# Side-chain replacements in a minibinder against a Proteus terrae leucine-rich repeat domain-containing protein

Target sequence: MLHQHSTSKSKSKSKSELNLDSADHKEIDSFITSPSLYTVISAYNNQLAHIPIEIEKLTQLQMLDLGHNKINHIIDEIGKLKELQFIYLSDNNLG

Starting binder sequence: RTLYVRQDSHDGEPFTLVLEPDDDGMSVRIYLDDPEAELDEEDLAVIARLVEIFRPAFLAELQ

Co-folded model of the target and the binder:
């Protein structure tokens, strides 16, 4: 990895990514087994009608892809994600 | 920090909201992939909802 030419302490938590794309999911909360560890979650191209119910537990989340689902409302809890840098909501039912 | 929100308009035209801290709170910039596309009242309502959801976190970071 070019960015990490200088050694960092190996005790730091690593980036964790969860890919649930294209699997006909109607909910994904049951697949998020270690919510405080994930920095990337993708659930692109599923049948989600909701943003994950306990989304506020994703305290290290930096990227969330919920594109190509059936989400029809945005919940206040996504605003609590202080590390979030990218959220994809394209191709849903938001308006 | 900068937050990028990728969304589609009511008519299916992609756009990006860019939310950044500024002196008085949070700035919002809107970038349409097609510069000739237009956002309608439904699009603006969704954008306003997203802005209000994220504004408190940006205000808290200024303190």
């Amino acid at each position: 990895m070019l960015h990490q030419h200088s050694t960092s302490k190996s005790k730091s938590k690593s980036k964790s990514e969860l890919n649930l794309d294209s699997a006909d999911h109607k909910e994904i909360d049951s697949f998020i087994t270690s919510p405080s560890l994930y920095t990337v979650i993708s659930a692109y191209n599923n049948q989600l009608a909701h943003i994950p119910i306990e989304i506020e537990k994703l305290t290290q989340l930096q990227m969330l892809d919920l594109g190509h689902n059936k989400i029809n409302h945005i919940i206040d809890e996504i605003g609590k994600l202080k590390e979030l840098q990218f959220i994809y909501l394209s191709d849903n039912n938001l308006g | 920090r900068t937050l990028y929100v990728r969304q589609d308009s009511h008519d299916g035209e992609p756009f990006t909201l860019v939310l950044e801290p500024d002196d008085d709170g949070m700035s919002v910039r809107i970038y349409l992939d097609d510069p000739e596309a237009e956002l309608d009242e439904e699009d603006l309502a969704v954008i306003a909802r997203l802005v209000e959801i994220f504004r408190p976190a940006f205000l808290a970071e200024l303190q």

All structures and binding changes described here are computed predictions, not measurements.

## Gln7Arg + Arg49Lys + Ala57Ile + Glu61Asp

Predicted affinity falls sharply from the starting design, the initial baseline. In the binder's helix, Lys49 keeps the salt bridge to target Asp76 but loses arginine's hydrogen bond to the Ile74 backbone. Binder Arg7 shifts from target Leu89 to Ser90, and the bulkier Ile57 presses against target Gly79 and Lys82. Position 61 makes no lasting contact. The lost bond may matter, but no replacement is isolated.

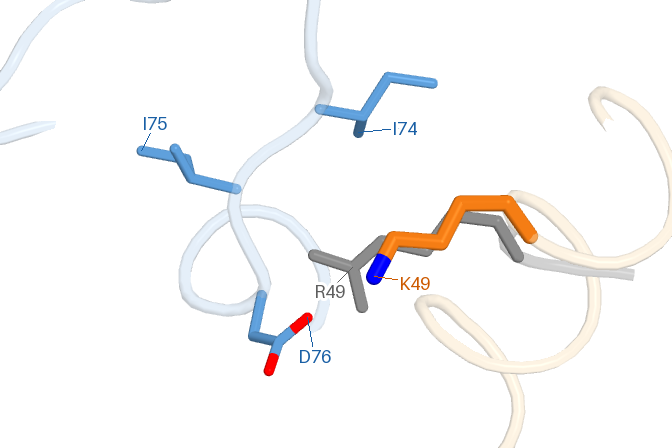
Arg49Lys beside target Ile74, Ile75 and Asp76, with the old side chain gray, the new one orange and target residues blue. Throughout, dashed lines are the polar contacts of just the one model drawn; the text goes by what most predictions agree on, which may be fewer bonds.

## Gln7Val + Ser9Thr

This pair, in the binder's first strand, is predicted to strengthen binding and becomes the baseline. The contacts do not explain why: Gln7 rested on target Leu89, whereas Val7 only grazes Leu89, Ser90 and Leu94, and position 9 stays off the interface. Both new residues are β-branched, which may stabilize the strand that pairs with the target.

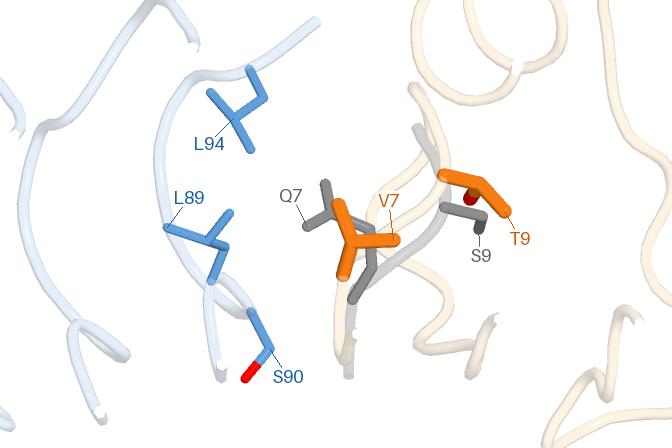
Gln7Val + Ser9Thr near target Leu89, Ser90 and Leu94.

## Asp8Glu + Phe54Glu

The calculation disfavors this candidate. Binder Phe54 lay against target Ile78, Gly79 and Leu84, while Glu54 only brushes the first two. A carboxylate is probably a poor match for this nonpolar patch. On the binder's strand, Glu8 adds contact with target Asp91 but still places like charges together.

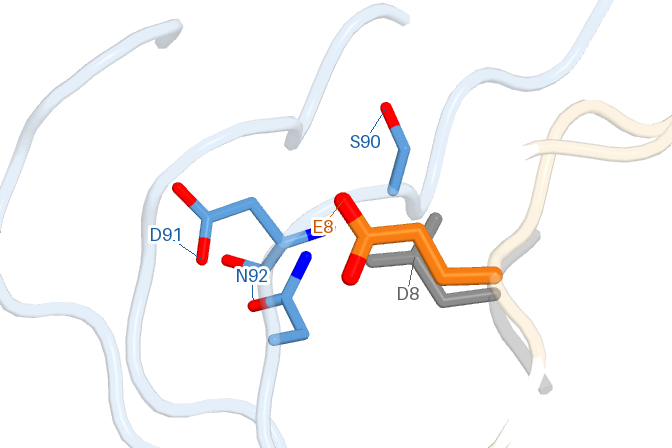
Asp8Glu near target Ser90, Asp91 and Asn92.

## Val7Met + Asp8Asn + His10Ser + Met26Leu

Predicted affinity is essentially unchanged, and the baseline stays. Binder Asn8 retains the contact with target Ser90 and the hydrogen bond to the Asp91 backbone while removing the charge repulsion, to no evident benefit. Binder Met7 touches the target as lightly as valine did, and neither Ser10 nor Leu26 engages it.

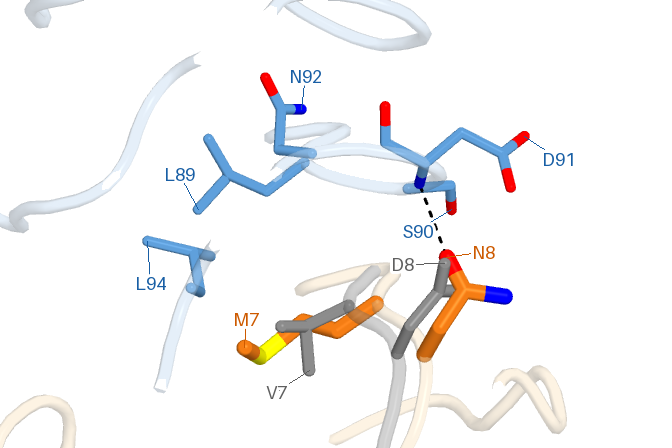
Asp8Asn + Val7Met with target Leu89, Ser90, Asp91, Asn92 and Leu94.

## Thr2Val + Tyr4Ile + Phe54Tyr + Ala57Lys

These replacements are computed to be strongly unfavorable. Binder Val2 remains peripheral, and Ile4 preserves the backbone pairing with target Gln85 and Ile87 and the packing on Phe86. The visible changes lie in the binder's helix: Tyr54 hydrogen-bonds to the target Ile78 backbone but leaves Leu84, and position 57 moves from target Lys82 to Gly79.

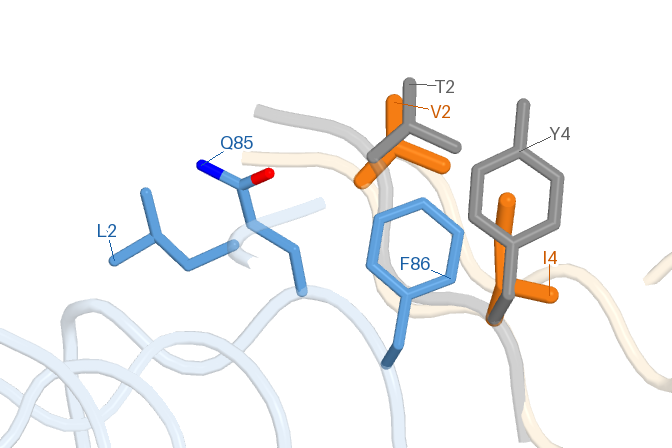
Tyr4Ile + Thr2Val near target Leu2, Gln85 and Phe86.

## Arg6Glu + Arg49Lys + Ile53Arg + Phe54Val

Predicted binding weakens. Binder Glu6 gains a hydrogen bond to target Ser90, but the helix gives up much of its hold. Lys49 has no stable contact, Arg53 leaves target Asp76 and Ile78 while bonding to the Ile74 backbone, and the small Val54 scarcely reaches the surface. These losses plausibly outweigh the new bonds.

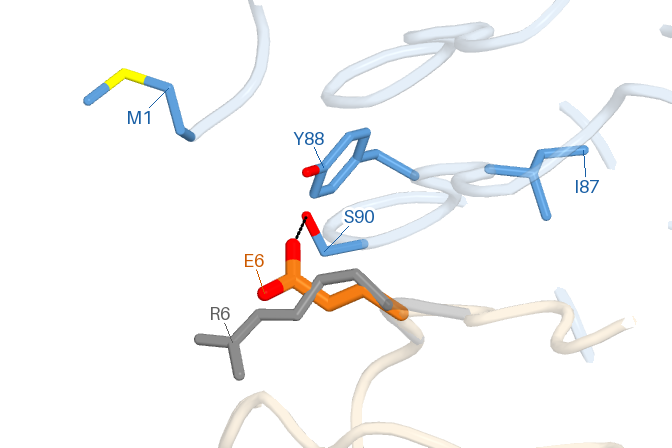
Arg6Glu with target Met1, Ile87, Tyr88 and Ser90.

## Arg1Lys + Arg6Pro + Glu42Arg + Glu61Arg

The calculation favors this candidate, and all four replacements enter the baseline. At the binder's N-terminus, Lys1 exchanges hydrogen bonds to the target's Lys82 and Leu84 backbone for a salt bridge with Glu83 and packing on Glu83 and Gln85. Binder Pro6, lacking an amide hydrogen, gives up the backbone bond to target Ile87, but still packs on Tyr88, pairs with Leu89 and Ser90, and adds a bond to Ser90. Its ring may help fix the strand's shape. Binder Arg42 and Arg61 make no persistent contacts, and the credit cannot be divided among the four.

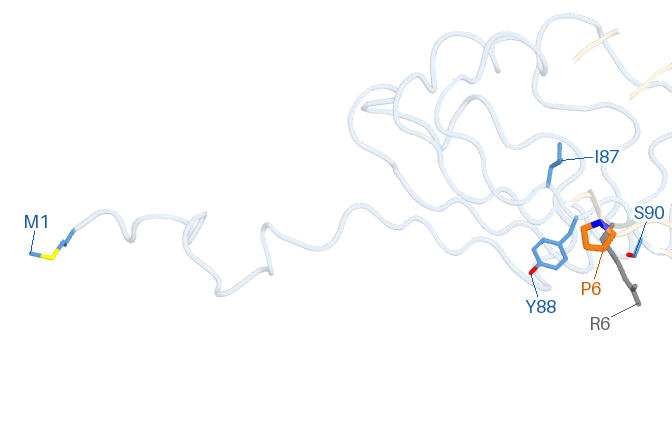
Arg6Pro with target Met1, Ile87, Tyr88 and Ser90.

## Leu3Phe + Pro6Ala + Arg49Leu + Ala57Gly

A large drop in predicted affinity follows. Binder Leu49 can form neither the salt bridge with target Asp76 nor the side-chain hydrogen bond to Ile74. Where binder Leu3 spanned target Leu84, Gln85 and Phe86, Phe3 meets only Leu84. Binder Ala6 restores the backbone bond to target Ile87 but loses the extra one to Ser90, and Gly57 may destabilize the binder's helix.

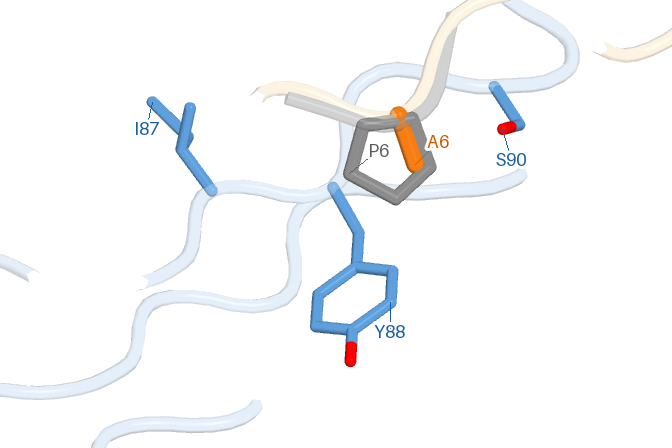
Pro6Ala beside target Ile87, Tyr88 and Ser90.

## Lys1Glu + Leu3Thr + Tyr4Val + Pro6Val

This remodelled binder strand is predicted to weaken binding. Glu1 loses the salt bridge to target Glu83, as expected from the charge reversal, and Thr3 trades leucine's packing for a hydrogen bond to the target Leu84 backbone. Binder Val4 and Val6 maintain strand pairing, which suggests that the cost lies nearer the N-terminus.

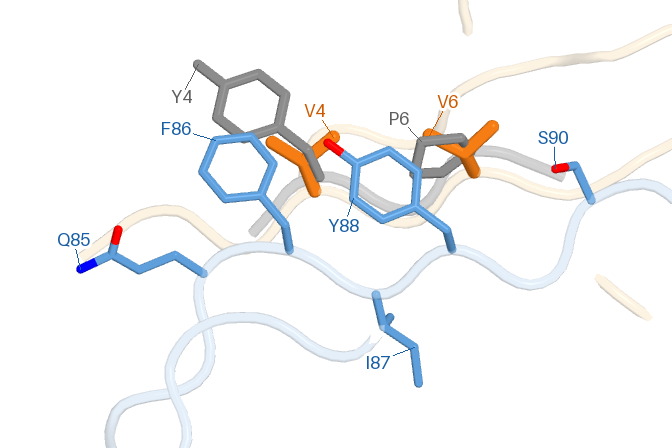
Pro6Val + Tyr4Val along target Gln85, Phe86, Ile87, Tyr88 and Ser90.

## Leu3Phe + Val7Ile + Arg49Tyr + Phe54Met

The calculation strongly disfavors this combination. Binder Phe3 reaches target Ile87 instead of Phe86, Ile7 packs on target Leu89 and Leu94, and Tyr49 hydrogen-bonds to target Ile74 and Asp76. However, the salt bridge is gone, and binder Met54 holds only target Ile78. Binder Ile53 also loses target Ile74 and Ile78, and binder Val46 loses Leu94, suggesting a helix that sits less snugly.

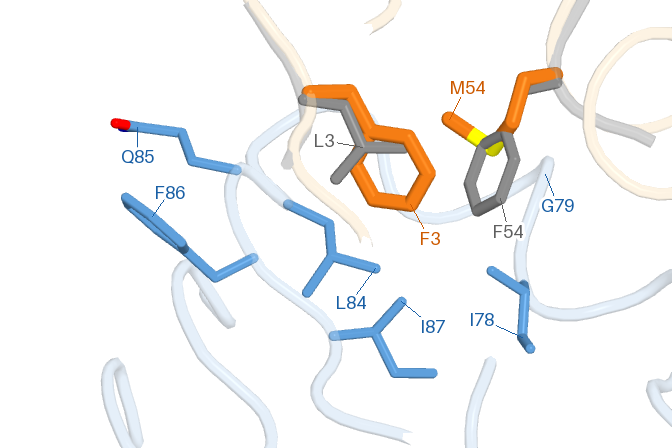
Leu3Phe + Phe54Met with target Ile78, Gly79 and Leu84 to Ile87.

## His10Pro + Glu36Asp

These binder loop replacements leave predicted affinity about level and are not kept. Pro10 meets target Asn93, where histidine skimmed Gly95, and binder Thr9 now touches target Leu94. Position 36 stays clear of the target. Extra contact at this edge seems to add little.

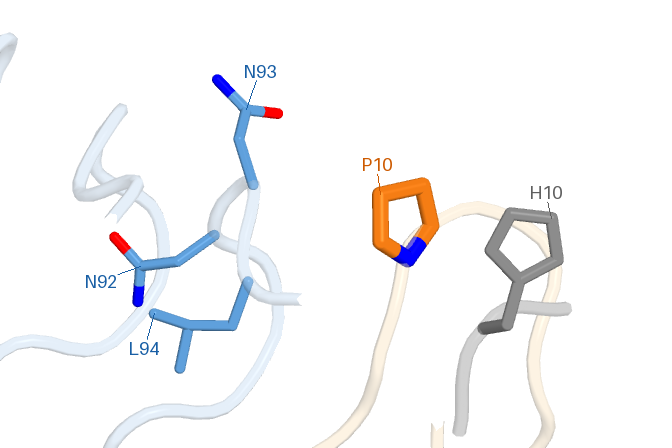
His10Pro near target Asn92, Asn93 and Leu94, with the old binder laid onto the new pose.

## Leu3Val + Asp8Asn

The pair is computed to be roughly neutral, so the baseline stands. Binder Val3 only lightly touches target Leu84 and Gln85, suggesting that leucine's fuller packing is dispensable. Binder Asn8 keeps its bond to the target Asp91 backbone but loses the Ser90 packing, and relieving the repulsion again brings no net gain.

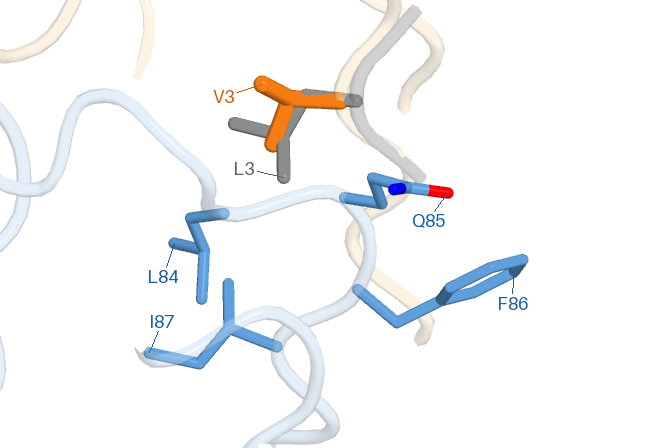
Leu3Val beside target Leu84, Gln85, Phe86 and Ile87.

## Thr2Val + Phe54Tyr

Predicted affinity falls. Binder position 2 has the same faint contacts before and after, making Tyr54 the likelier cause. It again gains a hydrogen bond to the target Ile78 backbone and loses Leu84. Satisfying the hydroxyl may draw the ring away from its nonpolar seat.

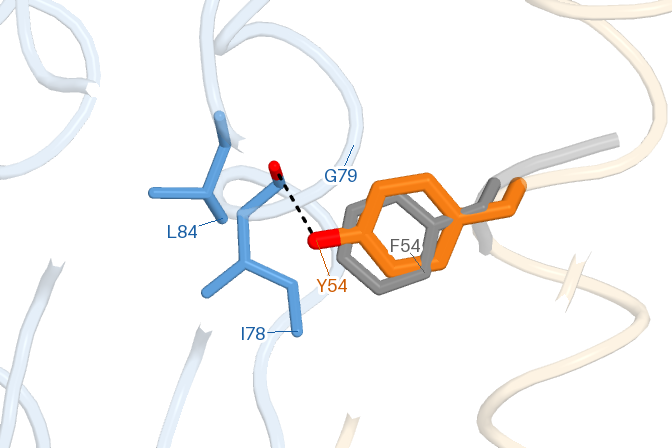
Phe54Tyr with target Ile78, Gly79 and Leu84.

## Val5Thr + Phe54Tyr

Here the computed effect is strongly unfavorable. Binder Tyr54 behaves as before, so the deeper loss points toward Thr5. It still packs on target Ile87, but substitutes a hydroxyl for one of valine's methyl groups, probably an expensive group to bury against isoleucine.

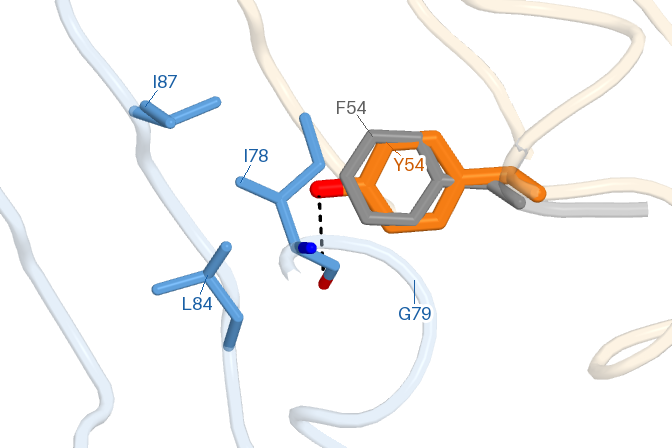
Phe54Tyr with target Ile78, Gly79, Leu84 and Ile87.

## Tyr4Arg + Leu50Arg

Predicted binding weakens greatly, and the modelled complex is too uncertain for new contacts to be read. In the baseline, binder Tyr4 lies on target Phe86 and binder Leu50 on target Ile74. Long, charged side chains may suit these hydrophobic partners poorly, although either replacement could be responsible.

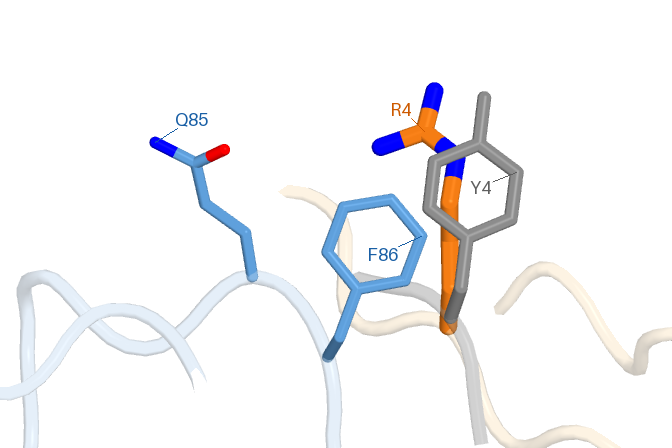
Tyr4Arg near target Gln85 and Phe86.

## Lys1Arg + Leu3Val + Tyr4Glu + Arg61Glu

This candidate is disfavored by the calculation. Binder Arg1 bonds to the backbone of target Leu81, Lys82 and Leu84 but abandons the Glu83 salt bridge. Binder Glu4 maintains strand pairing while setting a charge against target Phe86. Binder Val3 appeared tolerable earlier and Glu61 does not engage the target, so positions 1 and 4 are the more plausible causes.

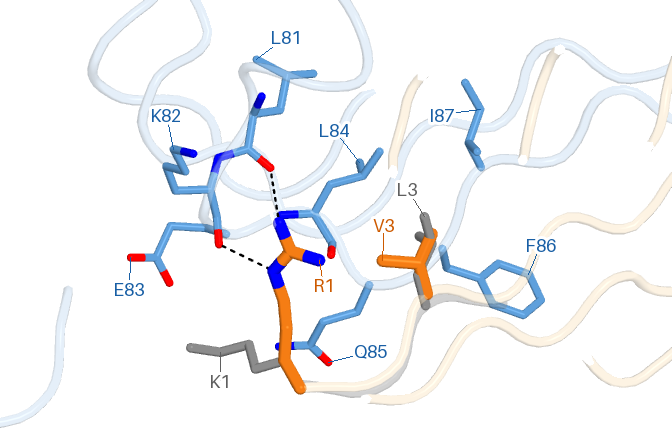
Lys1Arg + Leu3Val along target Leu81 to Ile87.

## What the target asks of a binder

The best design by prediction carries Arg1Lys + Arg6Pro + Gln7Val + Ser9Thr + Glu42Arg + Glu61Arg, and its interface is modelled with confidence.

Final binder sequence: KTLYVPVDTHDGEPFTLVLEPDDDGMSVRIYLDDPEAELDERDLAVIARLVEIFRPAFLARLQ

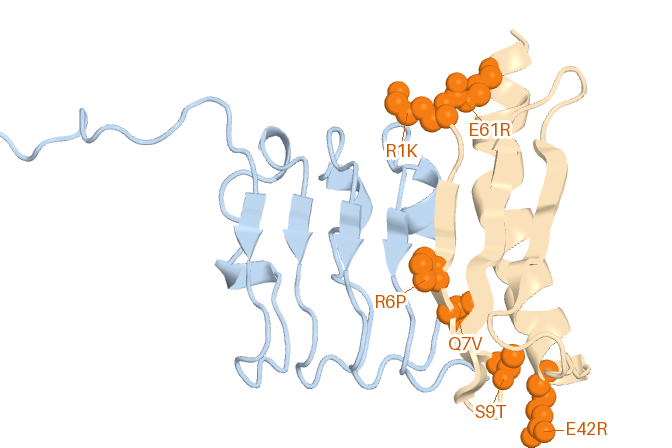
The final complex, with the target pale blue, the binder pale orange and side chains that differ from the start as orange spheres.

The predictions favor a binder strand paired with target Gln85 to Ser90, with Tyr4 on Phe86, nonpolar Val5 on Ile87 and Pro6 on Tyr88. They also favor Lys1 beside target Glu83 and β-branched residues at binder positions 7 and 9, although these and Pro6 were introduced only in combinations. Binder position 3 accepts leucine or valine, and positions 8 and 10 appear permissive.

On the binder's helix, the predictions favor Arg49, which both pairs with target Asp76 and bonds to the Ile74 backbone. Nonpolar residues complete the surface: Val46 on target Leu94, Leu50 and Ile53 around Ile74 and Ile78, and Phe54 across Ile78, Gly79 and Leu84. Every candidate that replaces Arg49 or Phe54 is predicted to bind more weakly, though each carries other changes. The calculations argue against placing charges or hydroxyls on the hydrophobic patches, and against trading this packing or the salt bridges for additional hydrogen bonds.